The target was a ferrous iron transporter FeoA-like domain-containing protein from Pleurocapsales.

Target sequence: MLVQTNIKELSMGSVATVVGFDKVYGGYIGKLLAKGLTPGTTFTVLNLTLPGSEIAIMLPEKIVKLSKPEVDALCIEEIKEEEV

Starting minibinder sequence: SRRMRAFQRFLRRIRRAARESKAEGIEIEETTVEDGVSYTFKVVRGRVEYAYIRKDGEEFPLPVEEFN

Predicted starting complex, target first:
Amino acid sequence: MLVQTNIKELSMGSVATVVGFDKVYGGYIGKLLAKGLTPGTTFTVLNLTLPGSEIAIMLPEKIVKLSKPEVDALCIEEIKEEEV
Amino acid sequence: SRRMRAFQRFLRRIRRAARESKAEGIEIEETTVEDGVSYTFKVVRGRVEYAYIRKDGEEFPLPVEEFN
Repeated sequence: MLVQTNIKELSMGSVATVVGFDKVYGGYIGKLLAKGLTPGTTFTVLNLTLPGSEIAIMLPEKIVKLSKPEVDALCIEEIKEEEV
Repeated sequence: SRRMRAFQRFLRRIRRAARESKAEGIEIEETTVEDGVSYTFKVVRGRVEYAYIRKDGEEFPLPVEEFN
């Protein structure tokens, strides 16, 4: 089982948690932190098909767009809710 | 995550409205506001014409192809 999933493999409405950052894209980590994407932050996916390969996500207190390099820098883990 | 649950309810409402629109031959357009976020969609003949959310004066379109 993978520890993390690429955000582009999620669907609209998927819920995920930030687990870290890819140091290959280290120049974008500061931008992600400024947008509120700290490790442990939970978000839901709004739109994966925005122009320019941007992604829109919903955080608890704001909605942000991520550029392609920001998406590539972001490491996440999907949270799946299951009915009992 | 109250806001995330509101978004999930919005997605479910759109899917239900699309089924109602197809079955009854009607157009459905709705806006709901919760926690400072507005949720708007329109369906016509069972297909979603548009869906978006708005917060702090900024509009975020949803990919309607995900519903159609």

All structures and binding changes described here were predicted by a computational model rather than measured.

Trial 1 combined I53->L and K55->Y in the binder's third strand and was expected to enhance affinity. K55 had lain against target I63. Y55 kept that contact, reached target K62 and hydrogen-bonded to the backbone of target E61. L53 stayed on target L46 but gave up the contact I53 had made with target I63. The tyrosine ring plausibly covered this edge of the site better than a flexible lysine, although the two edits were not separated. Both were carried forward, and this design became the reference.

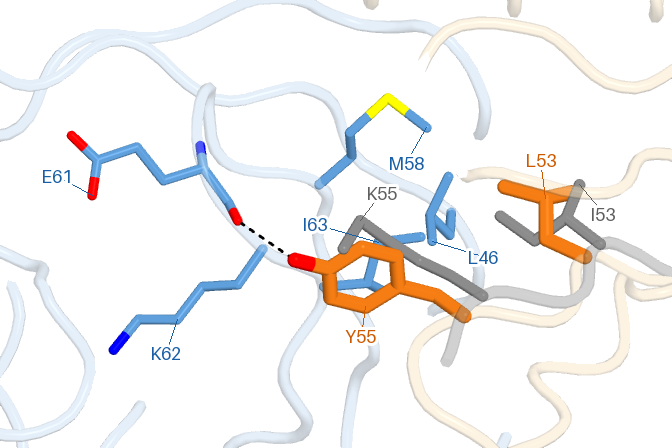
K55->Y and I53->L beside target L46, E61, K62 and I63, with old side chains in gray, new ones in orange and target residues in blue. Here and below, any dashes link polar atoms that lie close in one sampled model; the discussion ignores those that don't recur across predictions.

In trial 2, F7->V with L11->M in the first helix underperformed the reference by a wide margin in silico. F7 had rested on target M12, T44, L46 and M58, and L11 on target M12. The variant could not be placed reliably on the target, so its contacts were unknown. Valine may have been too small to span this largely hydrophobic patch, but the methionine could also have contributed. Neither edit was kept.

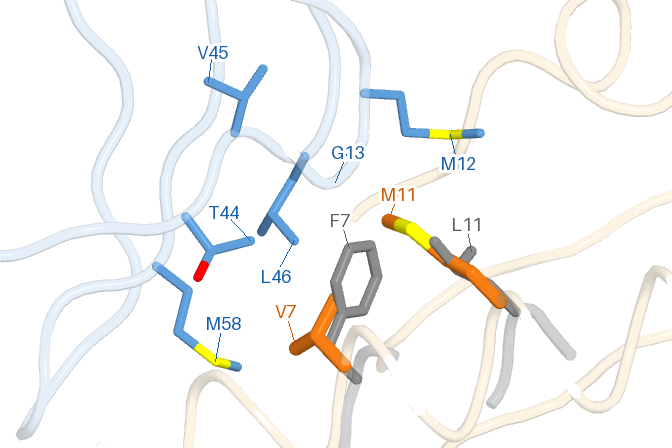
F7->V and L11->M near target M12, T44, L46 and M58.

Y55->F, in trial 3, was expected to leave affinity essentially unchanged. Removing the hydroxyl cost the hydrogen bond to the target E61 backbone, while the ring remained against target K62 and I63. Binder F7 also lost touch with target T44. The hydrogen bond therefore appeared dispensable when the ring was present. The reference retained tyrosine.

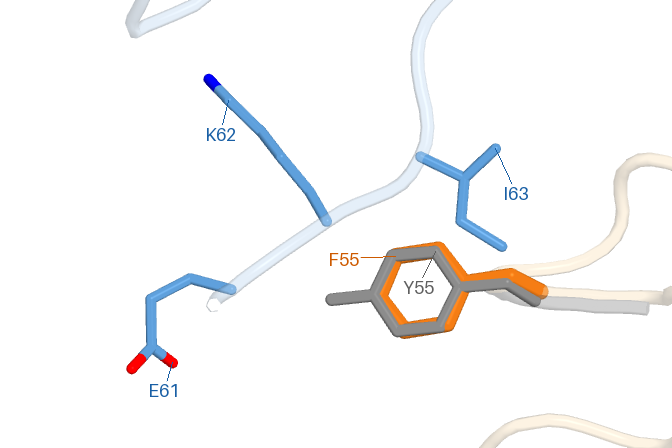
Y55->F beside target E61, K62 and I63.

Trial 4 paired Q8->Y in the first helix with F67->L in the C-terminal loop, and it outperformed the reference in silico. Y8 preserved the glutamine's hydrogen bond to the backbone of target G13 and added packing against that residue. Glycine leaves its backbone exposed, which may suit a flat ring. L67 contacted target M12, as F67 had. Elsewhere, binder E59 gained a backbone hydrogen bond to target K65, and binder E66 bonded to the backbone of target M12. The gain could not be assigned to either edit, and both entered the reference.

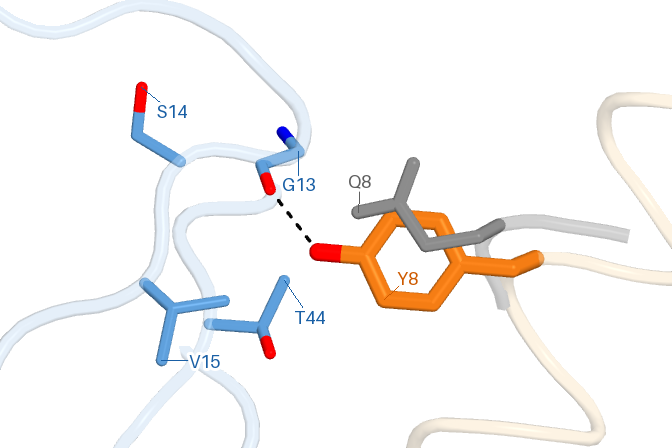
Q8->Y beside target G13, S14, V15 and T44.

For Y55->M in trial 5, a large reduction in affinity was expected. Methionine still touched target K62 and I63 but made no hydrogen bond to target E61. Binder L53 reached target I63, whereas binder V37 left it, and binder E58 and E59 lost their packing and backbone bond, respectively, with target K65. Since phenylalanine had tolerated loss of the E61 bond, the likelier cause was removal of the rigid ring, which may have steadied the neighboring contacts. Y55 stayed.

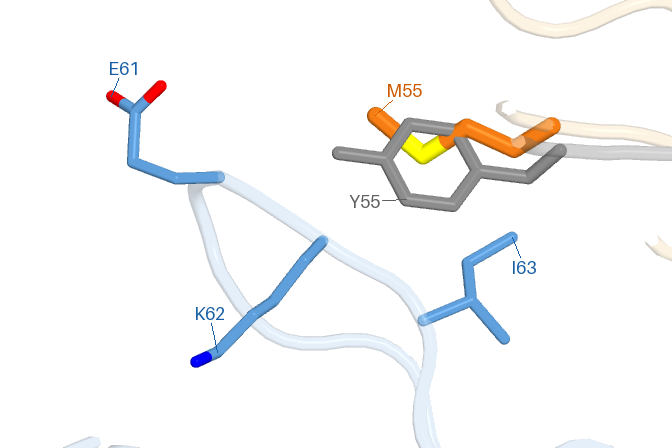
Y55->M beside target E61, K62 and I63.

Trial 6 tested E59->S in the fourth strand, with no appreciable change in silico. Both residues bonded to target K65 through their own backbone, an interaction that does not require a particular side chain. The edit was not adopted.

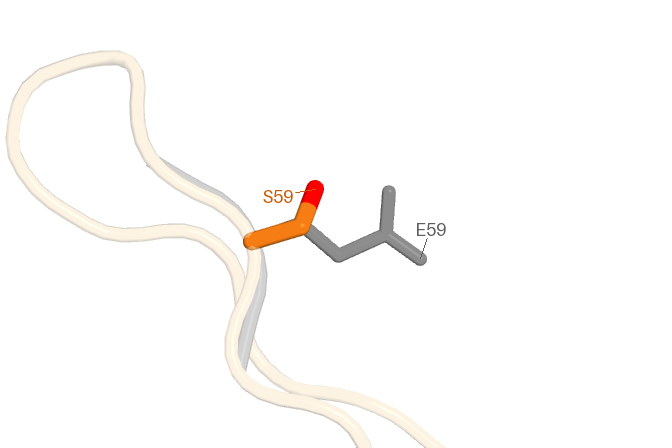
E59->S, with no target residue close enough to be drawn.

M4->R, in the first helix, was expected to enhance affinity in trial 7. Methionine had contacted target T42 and F43, whereas arginine lay against target V15 and T44. No salt bridge or hydrogen bond accompanied the shift. The arginine's aliphatic stem may have fitted this strand surface better while leaving its charged tip in solvent. R4 became part of the reference.

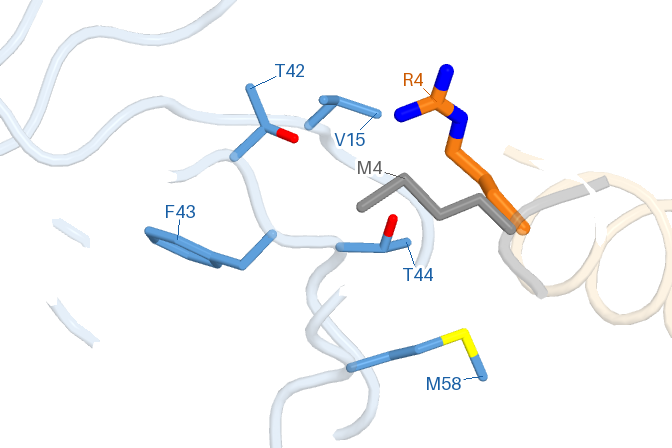
M4->R near target V15, T42, F43 and T44.

In trial 8, E59->D performed on a par with the reference in silico. The shorter acid kept the backbone hydrogen bond to target K65, again suggesting that the main chain mattered more here than the side chain. E59 was retained.

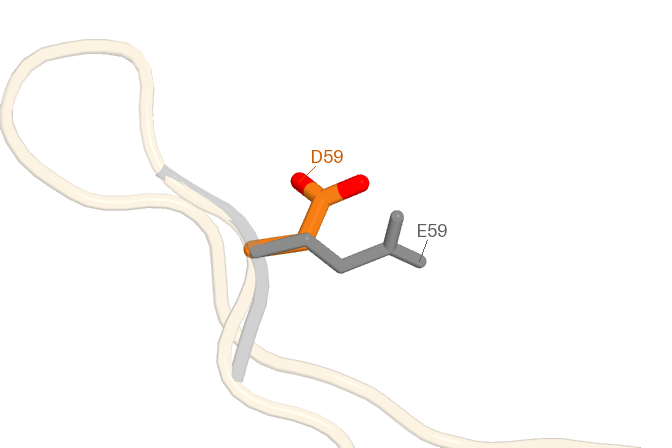
E59->D, with no target residue near enough to be shown.

Trial 9 introduced R4->I and F60->L, which together were expected to reduce affinity sharply. I4 touched target F43 and T44 rather than V15 and T44. In the fourth strand, F60 had covered target I63, V64 and K65, but L60 faced target L46, L50 and A56. Binder L11 lost target M12, and binder E58 packing and the E59 backbone bond at target K65 disappeared. The leucine may have let the strand slip, though the helix edit could have shared responsibility. Both were discarded.

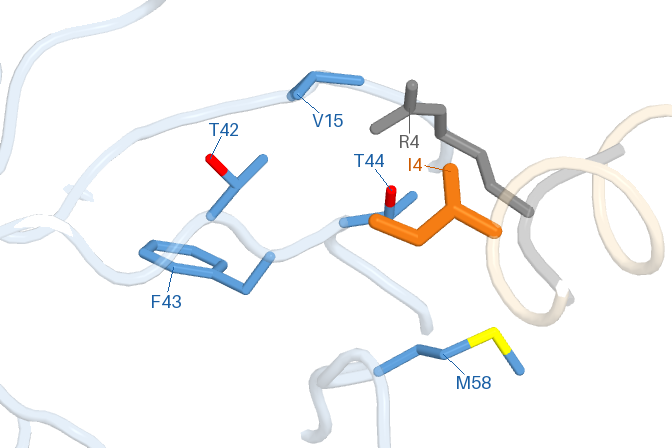
R4->I near target V15, F43 and T44.

The charge reversal R45->D in trial 10 made no meaningful difference in silico. Neither residue at this binder loop position contacted the target consistently, which probably explained the tolerance. The reference was unchanged.

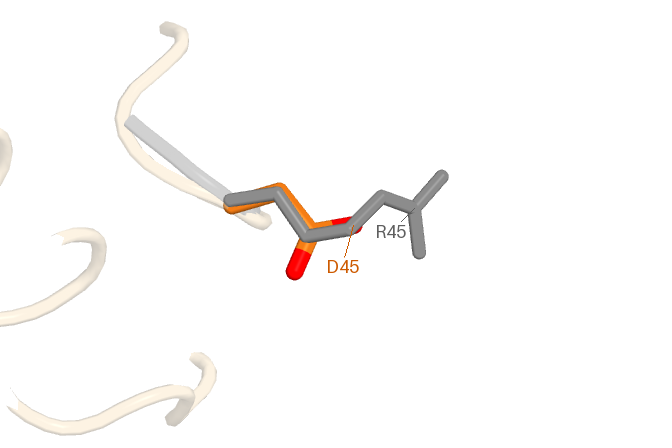
R45->D, with no target residue close enough to appear.

P61->N with E66->Y, in trial 11, strongly underperformed in silico. N61, in the fourth strand, kept the proline's backbone hydrogen bond to target N47 but not its packing on target L50. In the following loop, Y66 touched target S11 and M12 but lacked the glutamate's bond to the M12 backbone. The backbone bond from binder E59 to target K65 was also lost. Removing proline's rigidity and packing, the loop's hydrogen bond, or both could have accounted for the result. The pair was dropped.

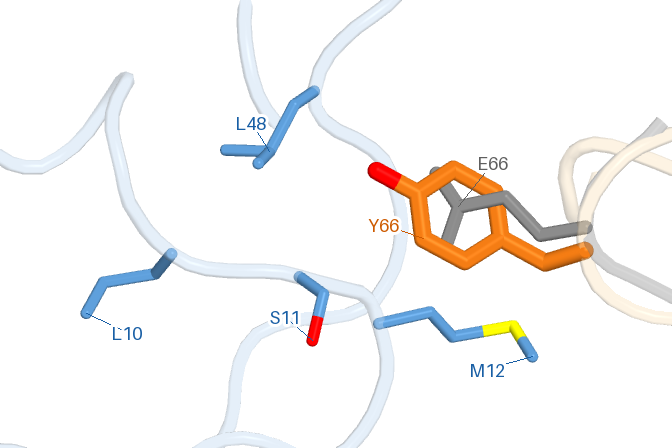
E66->Y near target L10, S11, M12 and L48.

Trial 12 combined R4->M with Y55->I and was expected to reduce affinity substantially. M4 returned to target T42 and F43, leaving V15 and T44. I55 only grazed target I63, without the tyrosine's contacts to target E61 and K62. As with M55, binder V37 lost target I63, and binder E58 packing and the E59 bond at target K65 were lost. Reversing the arginine edit and removing the ring probably both counted against the design, which was not kept.

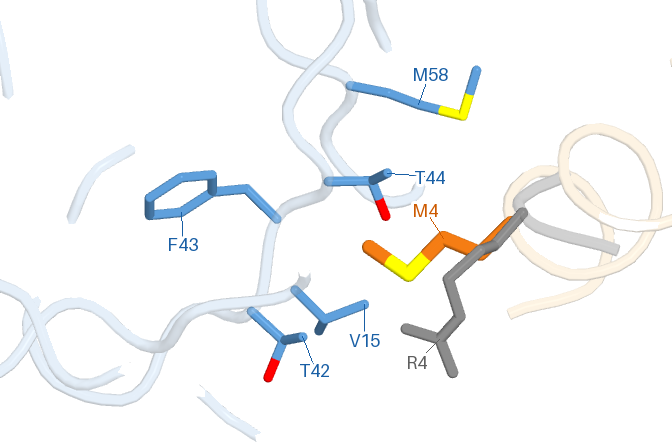
R4->M near target V15, T42, F43 and T44.

In trial 13, Y55->I with P63->H underperformed severely in silico. In the reference, Y55 had engaged target E61, K62 and I63, and the loop residue P63 had nestled against target M12 and N47. The variant yielded no dependable binding arrangement to compare. Histidine might have crowded the target or loosened the loop, but its effect could not be separated from loss of the tyrosine. The reference stood.

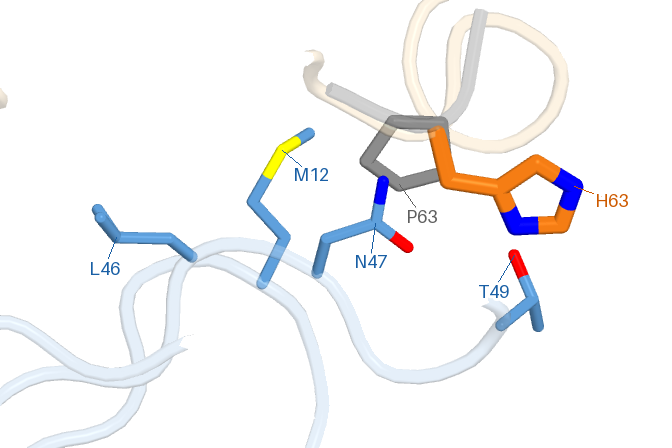
P63->H near target M12, L46, N47 and T49.

A large reduction in affinity was expected from F60->Y and L62->Q in trial 14. Y60 added a hydrogen bond to the backbone of target I63 and stayed against target I63 and K65, but no longer touched V64. Q62 occupied the leucine's place on target M12 and L46, putting a polar amide against hydrophobic side chains, which was plausibly costly. Binder E58 packing and the E59 backbone bond at target K65 were also lost. Neither edit was isolated, and neither was carried forward.

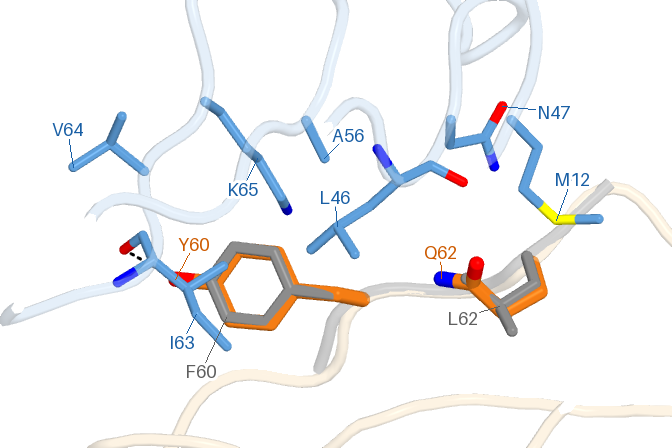
F60->Y and L62->Q near target M12, L46, I63, V64 and K65.

Trial 15, Y55->I with E66->I, fell far below the reference in silico. Of the tyrosine's partners, I55 retained only target I63. I66 made marginal contact with target M12 and could not replace the glutamate's hydrogen bond. Binder L53 gained target I63, but binder V37, E58 and E59 lost the same contacts as with M55. The recurring pattern suggested position 55 as a cause, without excluding the loop edit. The pair was rejected.

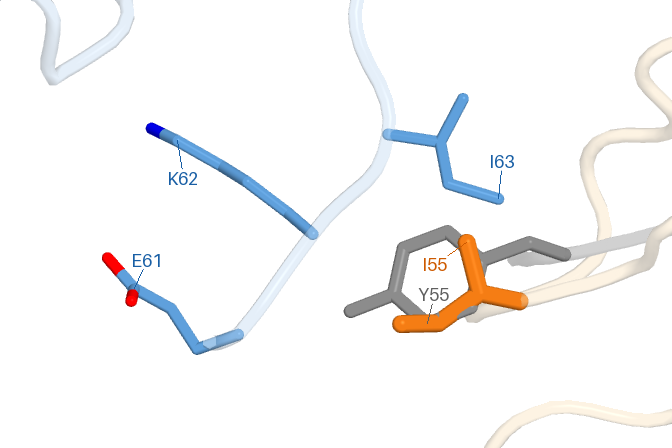
Y55->I beside target E61, K62 and I63.

Y55->I alone, in trial 16, was expected to reduce affinity greatly. Isoleucine touched target I63 but missed E61 and K62, and the losses at binder V37, E58 and E59 recurred. This edit was thus sufficient for a large decline, so trials 12, 13 and 15 said little about its partner edits. Since phenylalanine was tolerated and methionine and isoleucine were not, aromatic shape appeared to matter more than hydrophobicity alone. Y55 remained.

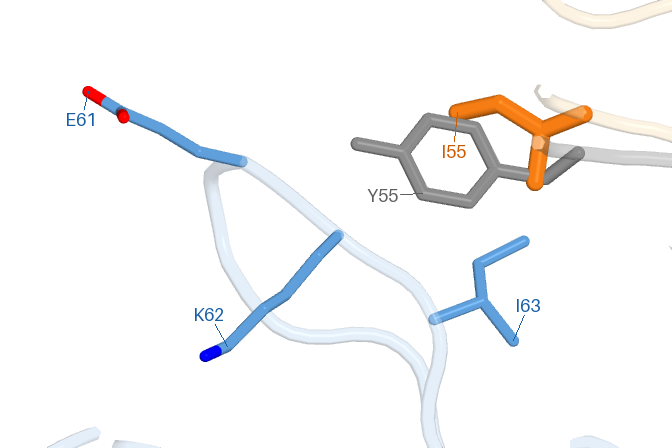
The single edit Y55->I next to target E61, K62 and I63.

In trial 17, F7->E with V37->T underperformed heavily in silico. F7 had covered target M12, T44, L46 and M58, while V37, in the second strand, had touched target I63. No trustworthy placement emerged for the variant. Both edits increased polarity at hydrophobic contacts, and burying a carboxylate would plausibly have been especially costly, though this was not tested alone. Neither was retained.

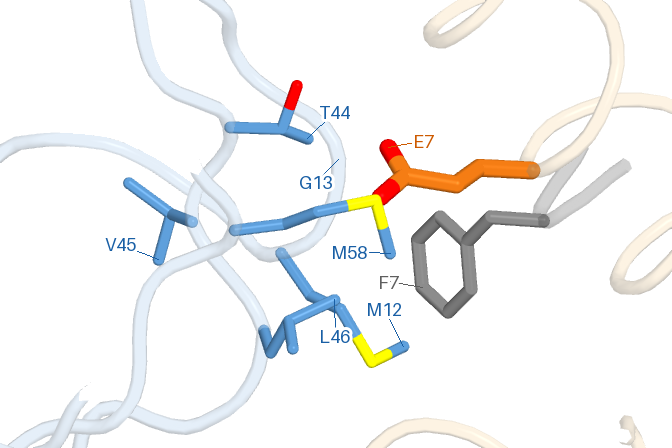
F7->E near target M12, T44, L46 and M58.

Trial 18 placed P63->H and E66->H in the C-terminal loop and was expected to reduce affinity markedly. The edits removed the proline that met target M12 and N47 and the glutamate that packed on target M12 and bonded to its backbone. The modelled complex was too uncertain for new contacts to explain the result. Disruption of the loop around M12 was one possibility. The reference was kept.

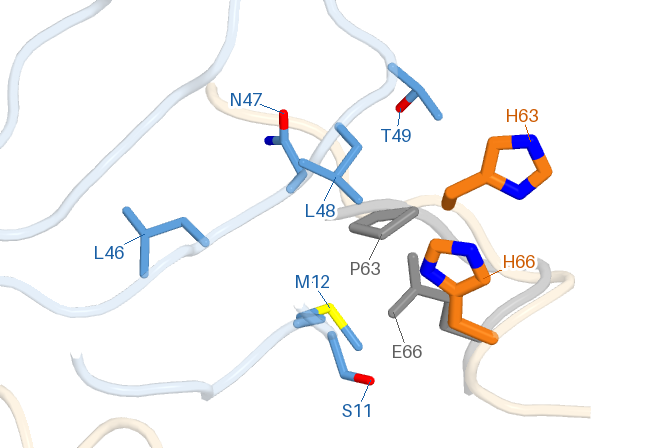
P63->H and E66->H near target S11, M12, L46 and N47.

E58->S with L62->V, in trial 19, greatly underperformed in silico. E58, in the fourth strand, had packed against target K65 and formed a salt bridge with it, whereas serine made no persistent contact. The shorter V62 reached target M12 but not L46. Binder F7 lost target T44 and M58, and binder L53 lost target L46, although binder E65 gained a hydrogen bond to target T49. Loss of the charge pair, poorer hydrophobic packing, or both may have been responsible. The edits were not adopted.

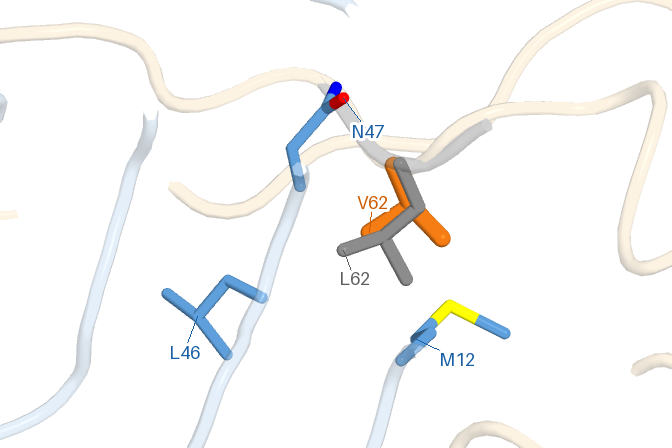
L62->V near target M12, L46 and N47.

The best design was the reference established in trial 7, carrying M4->R, Q8->Y, I53->L, K55->Y and F67->L. It far outperformed the starting design in silico, and its interface was predicted with confidence.

Final sequence: SRRRRAFYRFLRRIRRAARESKAEGIEIEETTVEDGVSYTFKVVRGRVEYAYLRYDGEEFPLPVEELN

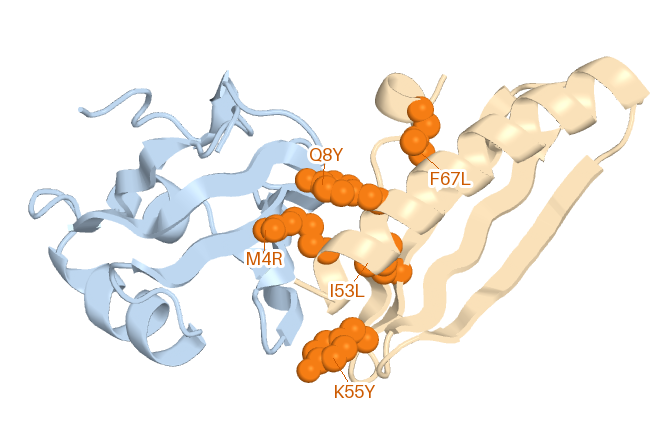
The final complex, with the target in pale blue, the binder in pale orange and side chains that differ from the start as orange spheres.

Overall, the predictions favored hydrophobic coverage of target M12, L46 and M58, supplied by binder F7, L11, L53, L62, P63 and L67, with V37 and F60 on target I63. The clearest preferences came from single edits: an aromatic ring at binder position 55, against target K62 and I63, and arginine over methionine at binder position 4, against target V15 and T44. Paired edits gave less specific support to binder Y8 on target G13, an acid at binder position 58 opposite target K65, and binder E66 bonding to the target M12 backbone. Binder residues 59 and 61 provided backbone hydrogen bonds to target K65 and N47, and the side chains tried at binder positions 45 and 59 made little difference. The predictions argued against methionine or isoleucine at binder position 55 and, on paired evidence only, against smaller or more polar residues at 7, 60 and 62 and replacement of the prolines at 61 and 63.